The target is a NUMOD4 motif-containing protein from Chryseobacterium sp. OV279, or possibly one domain of it: MLNHSLWEKLGKPLIDKDNPPACLNLSLKNLPEEHWKPTPEFEHRYMISDKGRIKLLSGWTSDHNIFYGEEQIMPLNLMGKGDTQYLYIRLNQKEKRTLLMISRLLYYCFVEKFDMNDKTLVIDNHNEMLWDIDLSKLSLCSFSSLVNRKKEHKNRSKEMVLKKG

The starting binder is a nanobody: EVQLVESGGGLVQPGGSLRLSCVGSGRTSGILFTGWYRQAPGQEPEFLARIYVNGDTAYADSVKGRFTISRDLAKSTVYLQMDYLKPEDTAVYYCNALIRFATNKAWGQGTQVTVSS

In silico complex, binder last:
């Protein structure tokens, strides 16, 4: 079960379509060692896994008038351009709709609570591909610290080329 | 880097209890979670329990209610308390850890648990 829309937006990377990366995998089957917990502020409707997947729970409203639908893995989407791309999802509960970055939600849920509304805090994703979110490669930092790290990385890459040249 | 050592295994009667310890050394501040697995001869390894750096826990359905994972941060130690042990719990028990920015998980050497009358 492949998220074809996201796969195309990512430039159709070479993947095992029978076992796609978590961010592209819409199968209800658990991934190896994948564990789920209720999504903060959406505990009645959504689960998040430590692989960064989001599951919509089946069920009814408390008054049994509205059926949420069958259980499904929610397709993630891509926002931004160039080196500022990130995975996101829009979660719905009653009349509340919230856009959440997967890296922020994943870090909050499985590593460390932080003020999700504090715009000065960002998740530095150390993965080679910015959309390939691995819990082990996320860190919480200030926006200014992230800018400095990216600037330092560029300088080291230039230095390596000069030394080889 | 990070080294893990299990201990506390041994021979125990059915219905008995054991507490396993997983002692970490090295740069343990980078551990994101520590888990327990077991493997009987000829079997695939089986996930049992996991404790995340934020204190949250997860358990396999097969051991819920009988096994409890916990930690002592000051001692860099993660425990697996095993109650109501059965002969089918006989296996080598391993701990592992996911470490920030590491290529591979760290694994301990294993400790034998034998449940037999």
């Amino acid at each position: 079960m492949l998220n074809h829309s996201l796969w195309e937006k990512l430039g159709k990377p070479l993947i095992d379509k029978d076992n796609p990366p978590a961010c592209l995998n819409l199968s209800l089957k658990n991934l190896p060692e994948e564990h789920w917990k209720p999504t903060p502020e959406f505990e009645h409707r959504y689960m998040i896994s430590d692989k960064g997947r989001i599951k919509l729970l089946s069920g009814w409203t408390s008054d049994h008038n509205i059926f949420y639908g069958e259980e499904q893995i929610m397709p993630l989407n891509l926002m931004g351009k160039g080196d500022t791309q990130y995975l996101y999802i829009r979660l719905n509960q009653k009349e509340k709709r919230t856009l959440l970055m997967i890296s922020r939600l994943l870090y909050y849920c499985f590593v460390e609570k932080f003020d999700m509304n504090d715009k000065t805090l960002v998740i530095d994703n150390h993965n080679e591909m910015l959309w390939d979110i691995d819990l082990s490669k996320l860190s919480l930092c200030s926006f200014s610290s992230l800018v400095n790290r990216k600037k330092e990385h560029k300088n080291r890459s230039k230095e390596m080329v000069l030394k080889k040249g | 880097e990070v080294q893990l050592v299990e201990s506390g295994g041994g021979l125990v009667q059915p219905g008995g209890s054991l507490r396993l310890s997983c002692v970490g050394s090295g740069r343990t501040s980078g551990i994101l979670f520590t888990g327990w697995y077991r493997q009987a001869p000829g079997q695939e390894p089986e996930f049992l329990a996991r404790i995340y750096v934020n204190g949250d826990t997860a358990y396999a359905d097969s051991v819920k209610g009988r096994f409890t994972i916990s930690r002592d941060l000051a001692k860099s130690t993660v425990y697996l308390q095993m109650d109501y042990l059965k002969p089918e719990d006989t296996a080598v028990y391993y701990c592992n850890a996911l470490i920030r920015f590491a290529t591979n998980k760290a694994w301990g050497q294993g400790t034998q648990v034998t449940v037999s009358s």

The site combines a helical stretch of the target, Y107 to V111, with loop residues including E33, H35, D50 and L135 to K137, and strand residues such as K37 and L138. It offers charged groups, nonpolar surfaces and exposed backbone. Numbering runs sequentially along each chain, without an antibody numbering scheme.

All structures and binding effects here are computational predictions, with no experimental measurement behind them. Each trial is compared with the parent sequence, meaning the best design up to that point.

## Trial 1: Y52K

Y52, in the binder's CDR2, hydrogen bonds to target D50 and rests against both D50 and F110. With lysine here, predicted affinity is lower. The model cannot place the variant reliably, so its contacts are unknown. Lysine could in principle pair with an aspartate, but a flexible chain is probably a poor replacement for a ring that also covers F110.

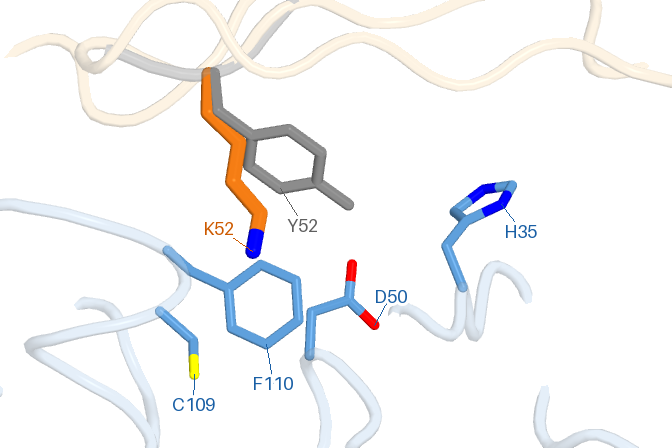
Y52K laid onto the parent's pose near target H35, D50, C109 and F110, with the old side chain gray, the new one orange and target residues blue. Throughout, dashed lines are the polar contacts of just the one model drawn; the text counts only contacts that most of the models share.

## Trial 2: A102T

The binder's A102, in CDR3, has no consistent contact with the target. Threonine leaves predicted binding about the same. A backbone hydrogen bond to target S136 appears, and binder R50 settles against target H35, but these additions bring no clear benefit. Alanine stays.

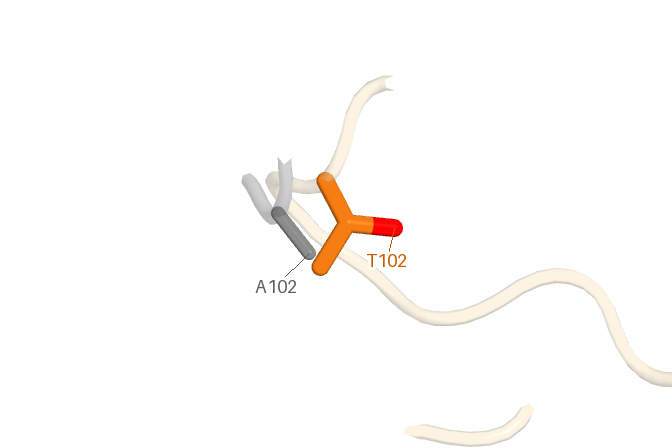
A102T, with no target residue close enough to be drawn.

## Trial 3: L98Y

L98, also in the binder's CDR3, lies against target S136. Substituting tyrosine is predicted to impair binding. No dependable pose emerges, though one plausible explanation is that the larger, rigid ring does not fit the space leucine occupies.

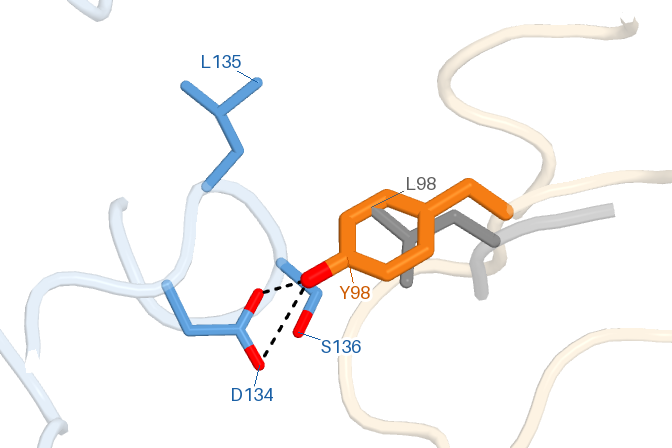
L98Y beside target D134, L135 and S136.

## Trial 4: N54S

In CDR2, the binder's N54 hydrogen bonds to the backbone of target C109. Serine makes essentially no difference to predicted affinity, and the parent sequence is kept. The shorter side chain loses the bond and only grazes target C109 and V111. That suggests the bond is worth little, as is common when water can satisfy the same groups.

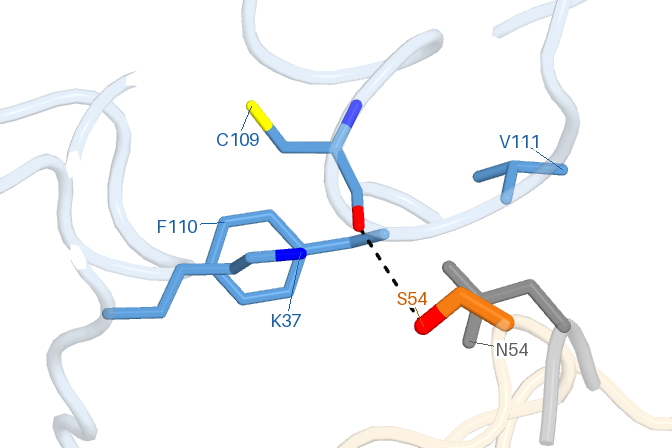
N54S with target K37, C109, F110 and V111.

## Trial 5: R50P

The binder's R50, in CDR2, forms salt bridges with target E33 and D50 and hydrogen bonds to the E33 backbone. The proline variant is less likely to bind, by the model, and its position on the target is uncertain. Proline has neither the charge nor the hydrogen bond donors to serve these acidic residues, and it may also distort the binder's backbone.

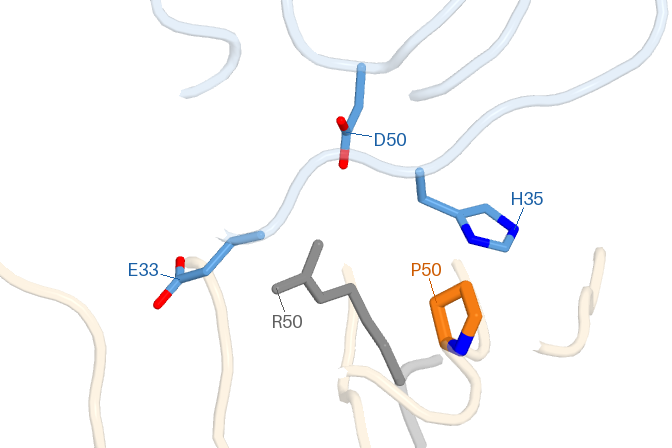
R50P near target E33, H35 and D50.

## Trial 6: F33Y

F33, in the binder's CDR1, makes no lasting contact with the target. Adding a hydroxyl to its ring gives a predicted gain, and F33Y joins the parent sequence. The tyrosine just brushes target E33, while binder L98 gains a contact with target L135. A hydroxyl may suit the acidic surroundings or subtly adjust neighboring side chains, but such light contact does not fully explain the result.

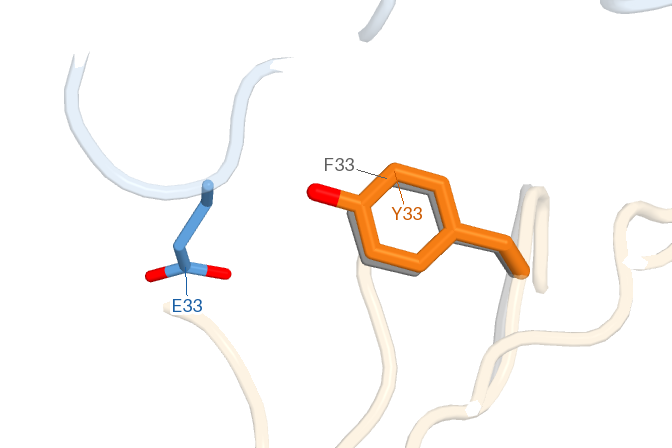
F33Y next to target E33.

## Trial 7: D56P

D56, in the binder's CDR2, makes a salt bridge with target K37. Proline causes a large predicted loss, and the model finds no convincing arrangement for the complex. The substitution removes a negative charge and restricts the backbone at once. Either could be responsible, and this trial cannot separate them.

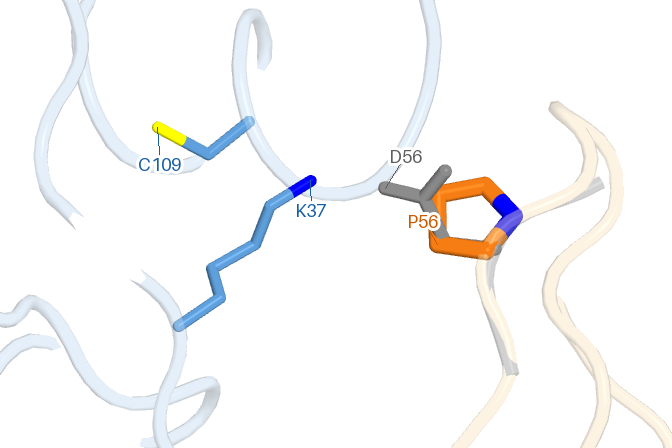
D56P laid onto the parent's pose, near target K37 and C109.

## Trial 8: T103S

The binder's T103 sits in CDR3 without a stable target contact. Predicted affinity is about level with serine in its place, so threonine remains. Serine does not engage the target either, although binder R50 picks up a contact with target H35. The lost methyl group appears to matter little to the interface.

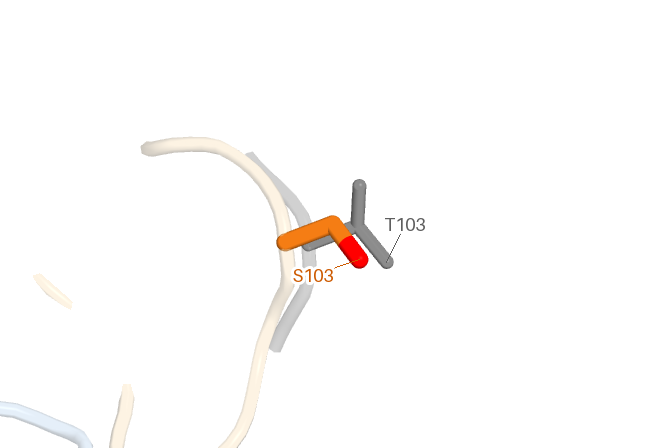
T103S, with no target residue near enough to show.

## Trial 9: N96K

N96, at the base of the binder's CDR3, has no regular partner on the target. The lysine variant is a better predicted binder, and N96K is carried forward alongside F33Y. K96 forms a salt bridge with target E33, which already pairs with binder R50 and K105. Lysine's length and positive charge probably let it reach a carboxylate that asparagine could not use.

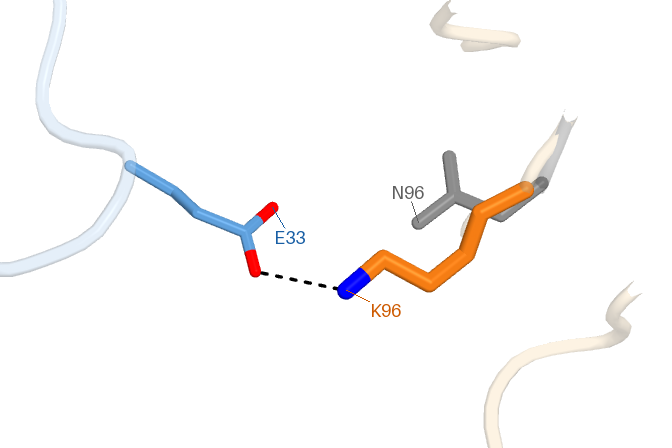
N96K with target E33.

## Trial 10: L98V

In the current parent sequence, binder L98 nestles against target L135 and S136. With valine, predicted affinity is much lower. V98 keeps only a faint contact with S136, and the salt bridge between binder K105 and target E33 disappears. Valine seems too short to fill the space, which may unsettle the rest of CDR3. Together with the tyrosine result, this points to a need for leucine's particular size and shape.

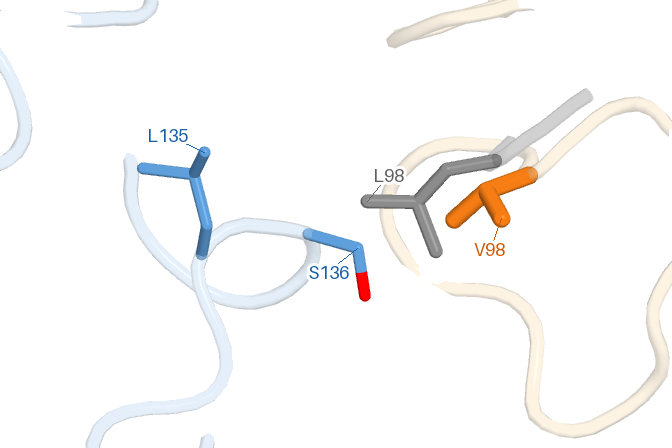
L98V beside target L135 and S136.

## Trial 11: R50K

Binder R50 links target E33 and D50 through salt bridges and also bonds to the E33 backbone. Lysine preserves the charge, yet is predicted to impair binding. K50 retains the backbone bond and the D50 salt bridge, but the E33 salt bridge is gone, as is the contact between binder F47 and target H35. Arginine's broad guanidinium group can probably span both acids in a way that neither lysine nor proline can.

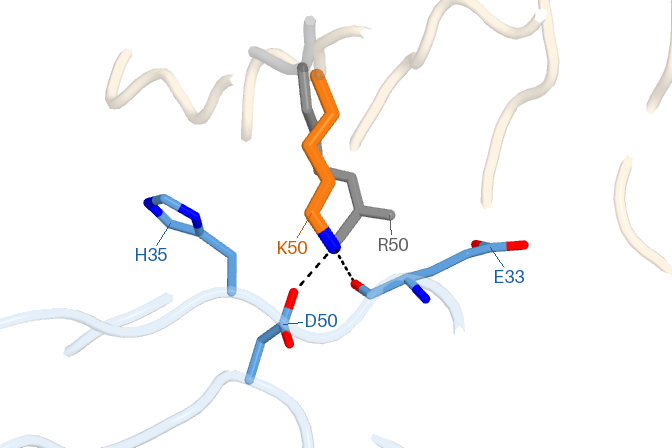
R50K among target E33, H35 and D50.

## Trial 12: Y52M

The binder's Y52 hydrogen bonds to target D50 and leans on F110. Methionine makes this a far poorer predicted binder. M52 still meets F110 but cannot supply the bond to D50. Binder R50 also loses its salt bridge and backbone bond to target E33, gaining a contact with H35 instead. With lysine also disfavored, tyrosine's combination of ring and hydroxyl looks important, perhaps partly because it holds R50 in position.

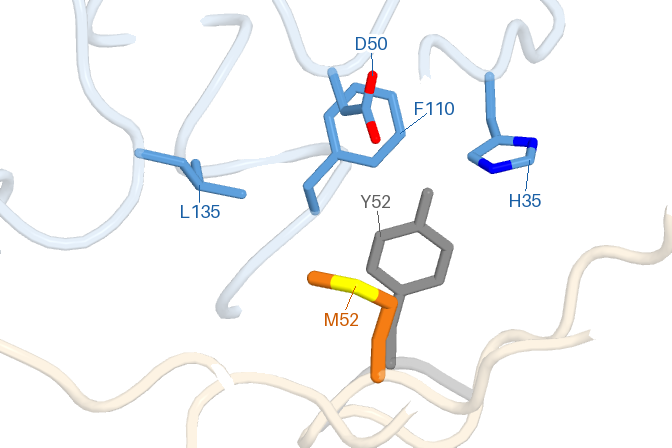
Y52M with target H35, D50, F110 and L135.

## Trial 13: V53M

V53, in the binder's CDR2, sits against target V111. By the model, the methionine variant is much less likely to bind. M53 still touches V111, but binder L32 no longer does. The longer side chain may crowd out its neighbor on a small nonpolar patch that compact valine can share.

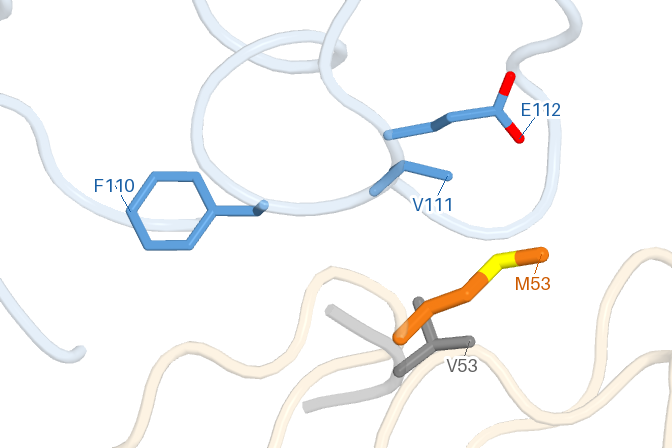
V53M near target F110, V111 and E112.

## Trial 14: R100H

R100, in the binder's CDR3, hydrogen bonds to the backbone of target L138. Switching to histidine brings a large predicted loss. H100 keeps a bond to that backbone and adds a contact with target S136, so the contacts do not account for the drop. Arginine's reach or positive charge may contribute in some less direct way.

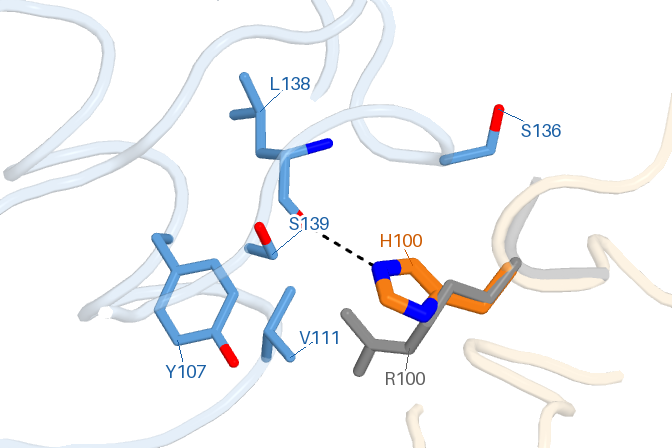
R100H with target Y107, V111, S136, L138 and S139.

## Trial 15: N54I

Binder N54 has its hydrogen bond to the target C109 backbone. Isoleucine is predicted to improve binding, and the substitution is kept. I54 gives up the bond and instead lies along target F110, V111, E112 and K113, at the end of the helix and the start of the next loop. Covering this surface with a nonpolar side chain appears to be worth more than the bond. That also fits serine, which loses the bond at no clear cost but is too small to add much coverage.

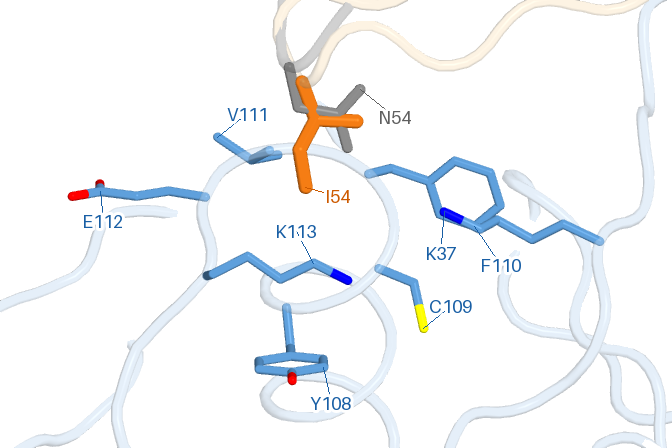
N54I with target K37 and the stretch from Y108 to K113.

## What the target wants

The best design overall carries F33Y/N54I/N96K: EVQLVESGGGLVQPGGSLRLSCVGSGRTSGILYTGWYRQAPGQEPEFLARIYVIGDTAYADSVKGRFTISRDLAKSTVYLQMDYLKPEDTAVYYCKALIRFATNKAWGQGTQVTVSS

Its predicted binding is far better than that of the starting nanobody, and the modelled interface is moderately confident.

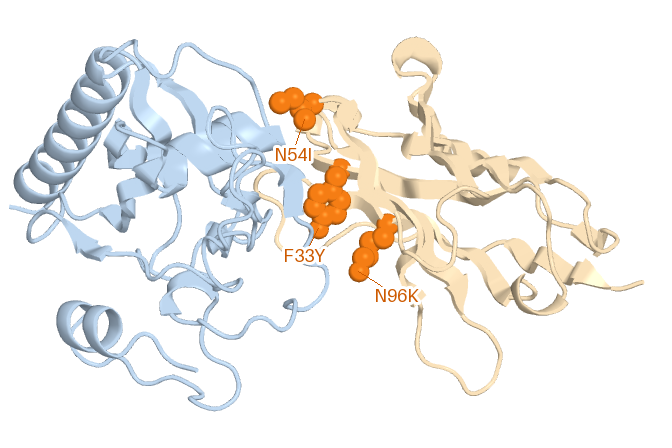
The final complex, with the target pale blue, the binder pale orange and the side chains that differ from the start shown as orange spheres.

Around target E33 and D50, the predictions favor positive charge and well-placed hydrogen bond donors. That means arginine at binder position 50, tyrosine at 52 and lysine at 96. Tyrosine is also preferred to phenylalanine at binder position 33, for less certain reasons. Facing target K37, aspartate is the supported choice at binder position 56, though only proline was tried against it.

Along target F110 to K113, the predictions favor branched nonpolar side chains, with valine at binder position 53 and isoleucine at 54. Against target L135 and S136, they favor leucine at binder position 98. Arginine is preferred to histidine at binder position 100, even though its bond to target L138 is not among the final model's contacts.

Other binder residues support the modelled interface but were never varied. Y37 and K105 engage target E33, F47 and A58 meet H35, and L32 touches V111 and S136. F101 rests against target H126 and K137 and forms a backbone hydrogen bond with S136.

The predictions argue against proline at binder positions 50 and 56, a longer chain at 53, and either tyrosine or valine at 98. They also discourage lysine or methionine at 52 and lysine at 50, since keeping only a residue's charge or nonpolar contact seems insufficient there. The small changes tried at 102 and 103 offer little. What the model rewards is adding complementary charge or nonpolar coverage while leaving the central contacts intact.